The site on this pyridoxamine 5'-phosphate oxidase-like protein from Modestobacter roseus posed an awkward chemical problem. Its strands and loops offered mostly small or aliphatic side chains and exposed backbone, with little charge to pair against. Every structure and binding verdict here came from modelling, and none was measured.

Target sequence: MSPTGAGREPEALRAPECLRLLGTRDVGRIAFTAGALPVLQPVSYLLSGQELLVPVDARSELADAARAAVLALQVDDVDADGRTGWDVTVLGPSRLVHDPDQVARLDRWGVRPWFPATRHCYVMLRAATLSGRRLRTGPAPRPSTGTTSVPIWAR

The starting binder, 88 residues long, met the site with its first and third helices: FEHQLMGAFFYLLGVQAAYANGMSADEAIRKLKELLTELQKLEDAIKNAEVPEEEKEQKKLNILVAKLLKKRVRKVIAAVKKDKAEAQ

Predicted starting complex, target first:
């Protein structure tokens, strides 16, 4: 294998690796429909088995949209400077958990809503369809005197 | 099949975005009805595929996703129709 070849092509990830990578992060973007319109917003999540636990405000559009539905969620870990990283997209059935005893049991997993919520419930998203890509790190650019990419605030 | 289900979901969102940005209600409904037809073909293909025993659970999940996508597309069609009627 030649590590010095030209730019690397993205590697398609198989479902077990997608699931493993989902388990290493805790924030993603969820996509759903609200009436005639699409919505995309950030969410906190925790992967438990093959379900994603997503705490949301009980009165939100997302809570309303998640009742016996299909949702998509994308998670990534990318490095813009190195142009490397991975993304995983989930598509699957969703359901809403709002019974207080069930919410209290799920609260023990310690996942807080990304946006503040006066009263939260949980979207449970089954990771039924997984698609992912990875672009591995190439050789790191060497810093050079006076020409490195130093953020303005670090000068 | 999973790539096709993913593609169908984002096609639905794409039609919604086009509608929000000036596509007529009639054109949006036409595209969504075509998507329903394609989703039915996809559901049938999934049902008819022979799969190993260890993949039977995933096959059931794929069928469920296809059915839920069709349900969602129908709801979006209804919402676009409601918008059109209220514009009169």
């Amino acid at each position: 294998m030649s590590p010095t070849g030209a730019g690397r092509e993205p590697e398609a990830l198989r479902a077990p690796e997608c699931l493993r990578l989902l388990g290493t992060r805790d924030v993603g973007r969820i996509a759903f429909t609200a009436g005639a319109l699409p919505v995309l917003q950030p969410v906190s999540y925790l992967l438990s088995g093959q379900e994603l636990l997503v705490p949301v405000d009980a009165r939100s559009e997302l809570a309303d949209a998640a009742r016996a539905a299909v949702l998509a969620l994308q998670v990534d870990d990318v490095d813009a400077d190195g142009r490397t990283g991975w993304d995983v997209t989930v598509l699957g059935p969703s359901r809403l958990v709002h019974d207080p005893d069930q919410v209290a049991r799920l609260d023990r997993w310690g996942v807080r809503p990304w946006f503040p919520a006066t009263r939260h419930c949980y979207v449970m998203l089954r990771a039924a369809t997984l698609s992912g890509r990875r672009l591995r790190t190439g050789p790191a650019p060497r810093p050079s005197t006076g020409t490195t990419s130093v953020p303005i605030w670090a000068r | 099949f999973e790539h096709q289900l993913m593609g169908a979901f984002f096609y639905l969102l794409g039609v919604q975005a086009a509608y929000a940005n000036g596509m007529s209600a009639d054109e949006a409904i036409r595209k969504l009805k075509e998507l329903l037809t394609e989703l039915q073909k996809l559901e049938d293909a999934i049902k008819n595929a022979e799969v190993p025993e260890e993949e039977k659970e995933q096959k059931k999940l794929n069928i469920l996703v296809a059915k839920l996508l069709k349900k969602r597309v129908r709801k979006v069609i209804a919402a676009v129709k409601k918008d059109k009627a209220e514009a009169q």

The first variant, K to E at position 81, seemed to help predicted binding and was carried forward. Neither residue, on the binder's third helix, kept steady contact with the target. The charge reversal may have acted indirectly, but the contacts offered no explanation.

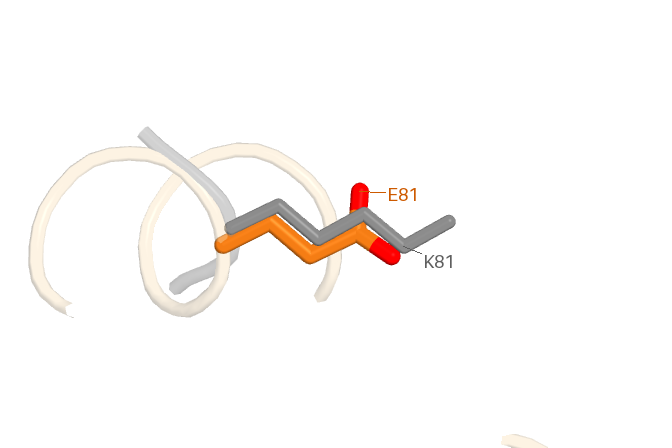
K to E at binder position 81, with the old side chain gray, the new one orange, and no target residue (blue in the close-ups) near enough to draw. Only one of the repeated predictions is pictured each time, with dashes for its possible hydrogen bonds; the text goes by what most predictions agree on, which may be fewer bonds.

As I read the prediction, E to D at position 2 was a loss for binding, and it was dropped. Both acids rested against target T129 from the start of the first helix. The shorter one may have reached it less comfortably.

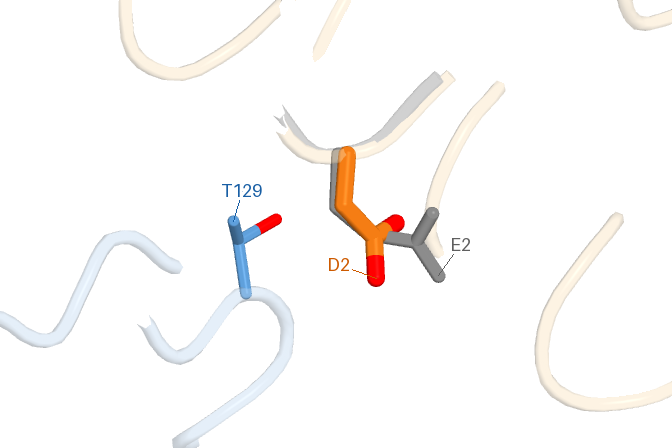
E to D at binder position 2, beside target T129.

The variant with F to Y at position 9 and E to W at position 57 lost much predicted affinity. Binder F9 had nestled among target A31, L71, A72 and L91. Tyrosine hydrogen-bonded to the A31 backbone, while W57 only grazed target Q50 and R126. The binder shifted, gaining a hydrogen bond to target S131 but pulling its F10 off target A72 and T89. Accommodating the hydroxyl may have cost that fit, though neither swap was isolated.

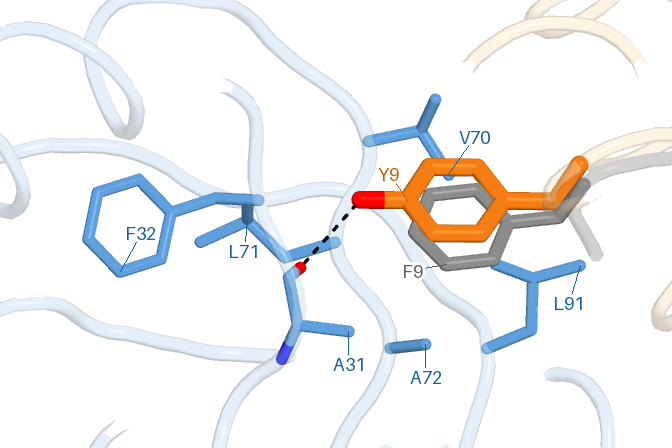
F to Y at binder position 9, among target A31, L71, A72 and L91.

Q to A at position 16 was evaluated, and the computed call was favorable, so it joined the best design so far. Glutamine had reached from the first helix to hydrogen-bond with the backbone of target G35, A36 and L37; alanine touched only target P38. Binder L12 and R72 left target T33, but binder K71 bonded to the backbone of target A68 and binder V76 met target A36. The smaller residue perhaps let the third helix settle better.

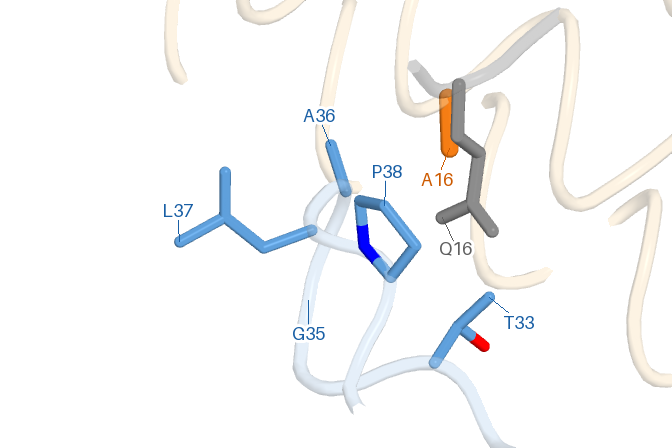
Q to A at binder position 16, beside target T33 and G35 through P38.

L to A at position 69 with V to W at position 80 greatly weakened modelled binding. Alanine nearly lost leucine's hold on target V70. Tryptophan leaned on target A36, but binder Y19 lost that residue and the K71 hydrogen bond disappeared. Either a cavity or crowding could have been responsible.

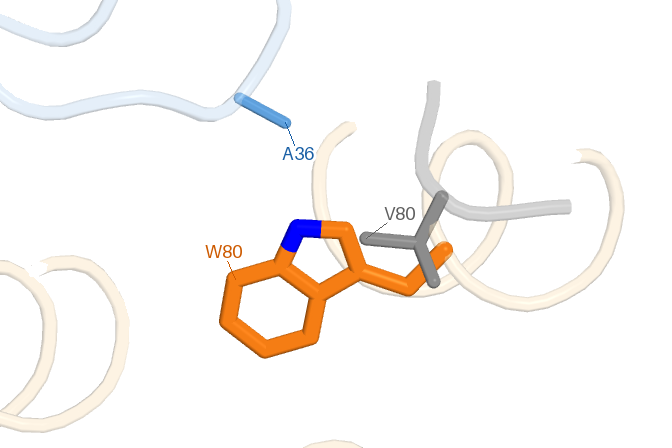
V to W at binder position 80, beside target A36.

The variant with F to R at position 10 was predicted to bind about equally, and was not kept. Phenylalanine had covered target A72 and T89, whereas arginine merely brushed T89, and binder F9 lost target L71. The ring at position 10 therefore looked dispensable.

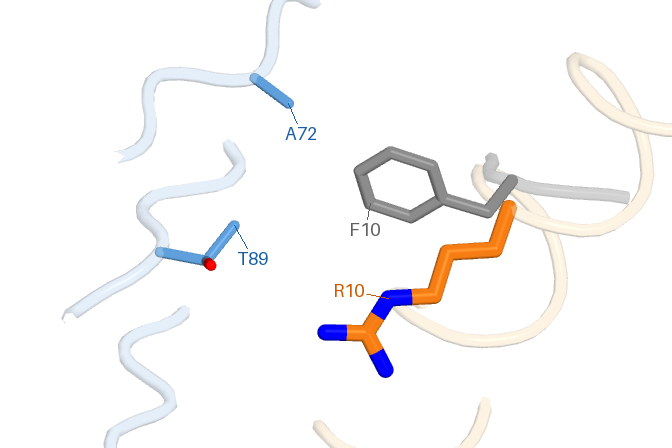
F to R at binder position 10, near target A72 and T89.

F to E at position 9 with A to L at position 79 seemed to hurt predicted binding severely. The binder could no longer be placed reliably. Burying a carboxylate in F9's nonpolar seat would be costly, although leucine might also have crowded target G35 and A36, where alanine had fitted.

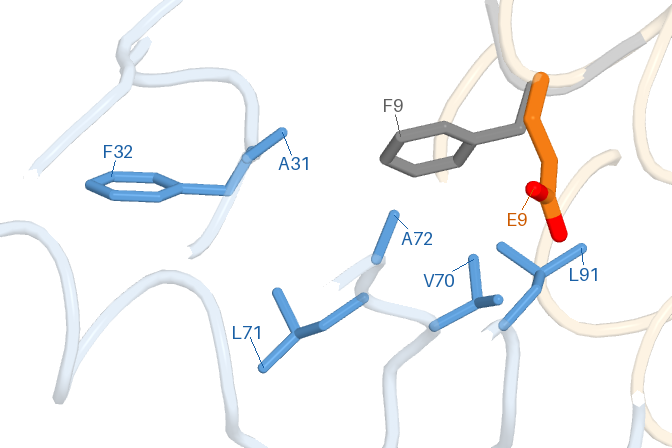
F to E at binder position 9, laid onto the earlier design's pose among target A31, V70, L71, A72 and L91.

To my eye, the computed result for V to I at position 65 with D to Q at position 83 was a gain, and both swaps were kept. Isoleucine retained valine's contacts with target L91 and P93 and added G92, while Q83 lightly touched target A36, which aspartate had not steadily reached. Fuller hydrophobic packing was plausible, but the credit could not be divided.

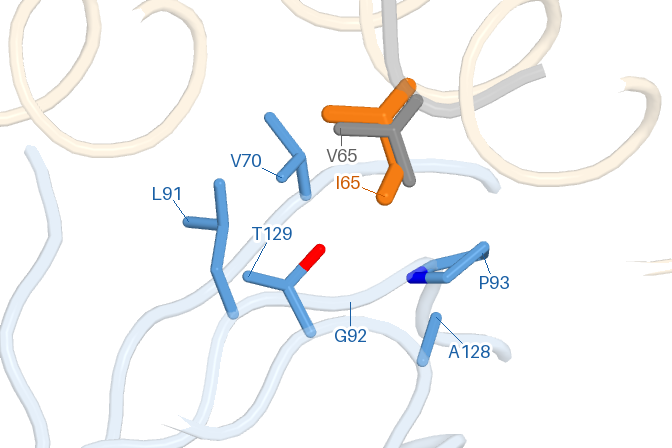
V to I at binder position 65, against target L91, G92 and P93.

The variant with E to K at position 2 and A to E at position 16 lost a great deal of expected affinity. No trustworthy arrangement emerged. An acid facing target P38 and the loop's backbone carbonyls was a likely liability, though the charge reversal beside target T129 could have contributed.

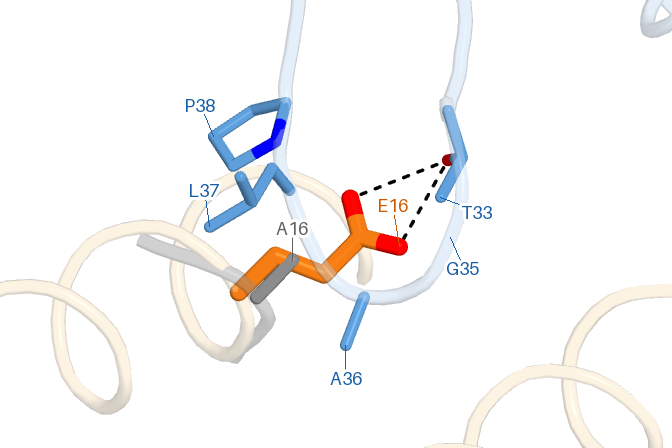
A to E at binder position 16, near target T33 and G35 through P38.

For L to I at position 13, the computed call was neutral, and leucine stayed. The side chain traded contact with target P38 for target F32, apparently exchanging one nonpolar contact for an equivalent one.

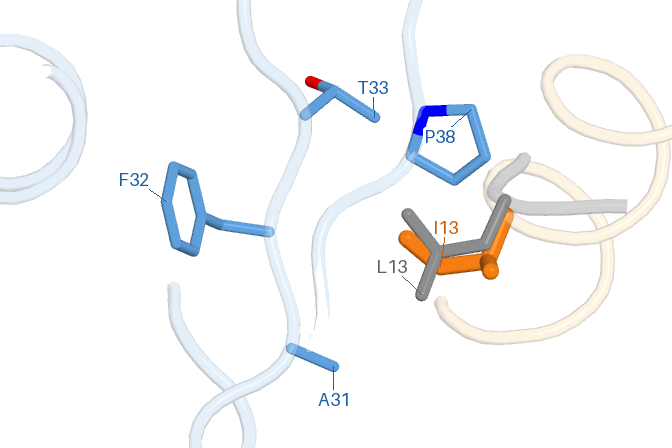
L to I at binder position 13, near target F32 and P38.

A to M at position 17 with L to Q at position 68 weakened predicted binding. Methionine pressed on target P38, which alanine had only skimmed. Glutamine kept target A69 and V70 but lost P93, while binder L13 and I65 lost target P38 and L91, respectively. A polar amide may have suited that greasy patch poorly.

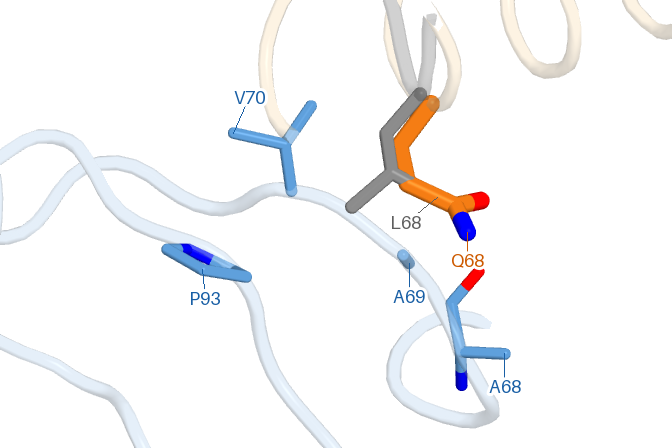
L to Q at binder position 68, near target A69, V70 and P93.

The variant with F to L at position 9 probably bound far worse, according to the modelling. Leucine held target A72 and L91 but gave up A31, V70 and L71. This lone swap suggested that hydrophobicity was insufficient without the ring's size and shape.

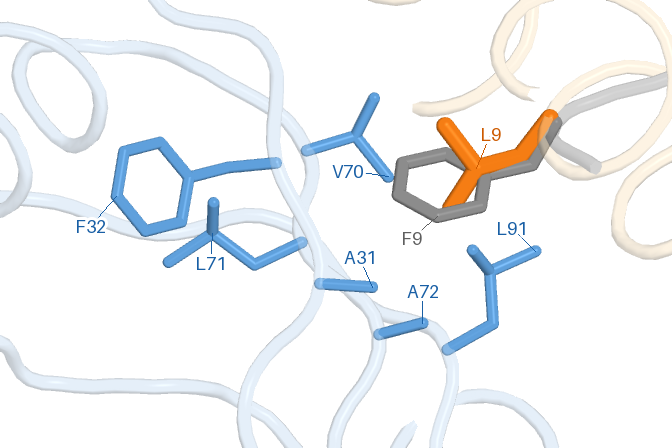
F to L at binder position 9, among target A31, V70, L71, A72 and L91.

A to M at position 17, now alone, seemed not to matter for predicted binding and was left out. Its fuller contact with target P38 brought no evident benefit. That pointed to glutamine at position 68 as the likelier cause of the earlier pair's loss.

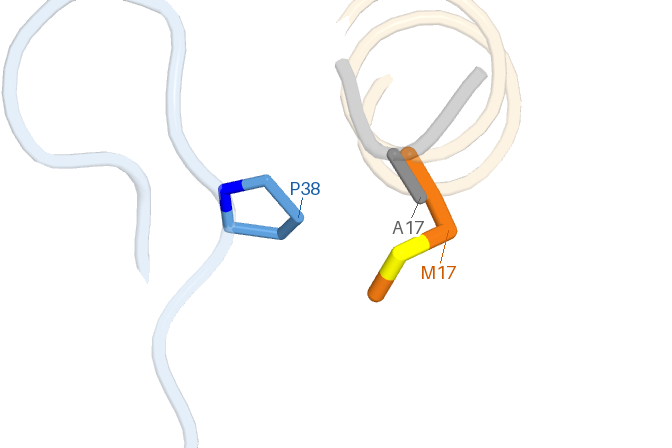
A to M at binder position 17, beside target P38.

In my reading, F to V at position 9 with A to I at position 79 was a large predicted loss. Valine retained only target L91, and isoleucine kept target G35 but lost A36. Binder F10 and V76 also lost target contacts, despite gains by L12 and I65. An underfilled seat at position 9 fitted the leucine result, though the second swap clouded the comparison.

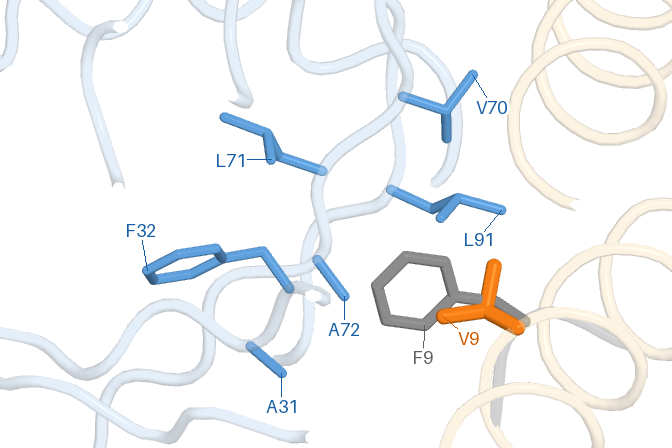
F to V at binder position 9, among target A31, V70, L71, A72 and L91.

The variant with I to W at position 65 lost affinity sharply in the prediction. The model could not settle on a bound position. The indole was probably too bulky where isoleucine had lain against target L91, G92 and P93.

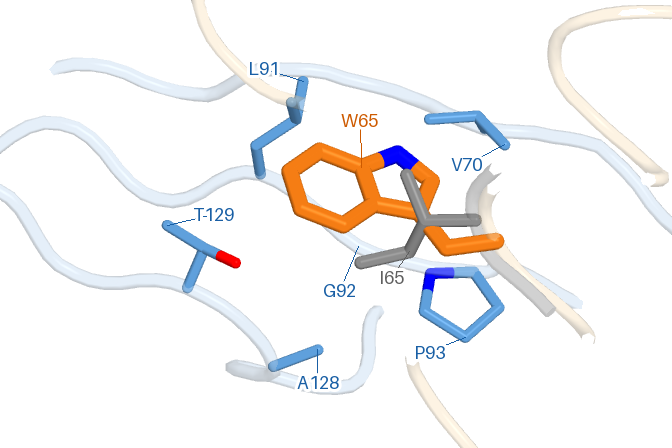
I to W at binder position 65, near target L91, G92 and P93.

For F to N at position 9 with A to D at position 79, the computed call was strongly unfavorable. Asparagine touched only target L91, and aspartate only target G35. Both put polar groups where nonpolar ones had fitted, so either could have hurt.

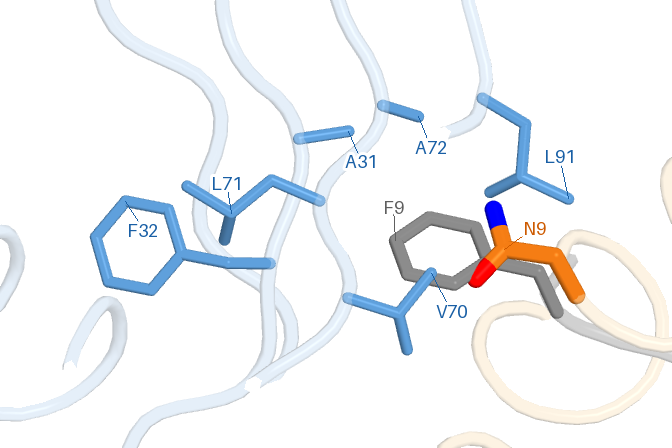
F to N at binder position 9, among target A31, V70, L71, A72 and L91.

A to Q at position 16 weakened modelled binding greatly. Glutamine regained hydrogen bonds to the backbone of target A36 and L37, but binder I65 lost target L91 and binder V76 lost target A36. As before, those bonds appeared to come at the expense of the third helix's fit.

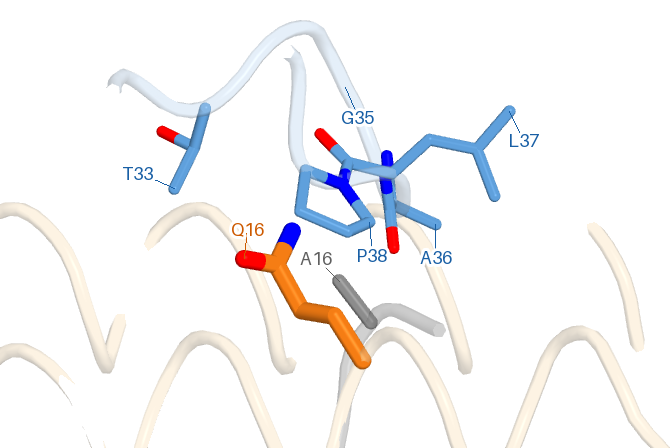
A to Q at binder position 16, beside target T33 and G35 through P38.

The best design overall carried K to E at position 81, Q to A at position 16, V to I at position 65 and D to Q at position 83. It was predicted to bind far better than the start, with a confidently modelled interface.

Final sequence: FEHQLMGAFFYLLGVAAAYANGMSADEAIRKLKELLTELQKLEDAIKNAEVPEEEKEQKKLNILIAKLLKKRVRKVIAAVEKQKAEAQ

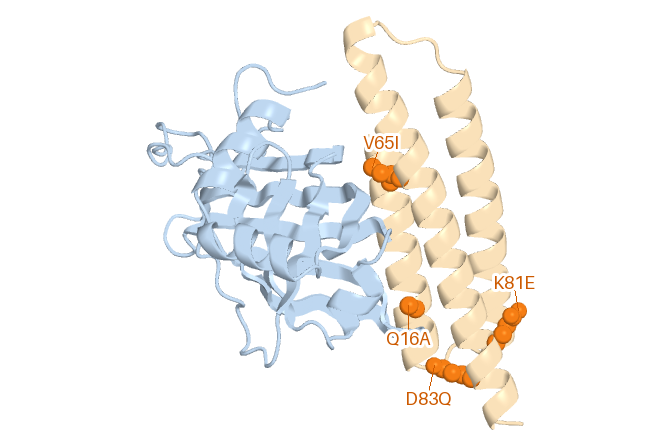
The final complex, with the target pale blue, the binder pale orange and the side chains changed from the start as orange spheres.

Overall, the predictions favored closely fitted nonpolar side chains. Binder position 9 needed phenylalanine against target A31, V70, L71, A72 and L91; every variant replacing it fared far worse, though only leucine was tried alone. Around target P93, they favored a medium aliphatic residue such as isoleucine at binder position 65 and, probably, leucine at 68. Position 16 did best with alanine, and position 2 preferred glutamate to aspartate. Binder L69 and A79 looked worth keeping, although they were only changed in pairs, and E81 helped for unclear reasons. Positions 10, 13 and 17 tolerated the swaps tried. The predictions argued against tryptophan at 65, smaller or polar residues at 9, and long polar side chains at 16, even when they hydrogen-bonded to the target's loop.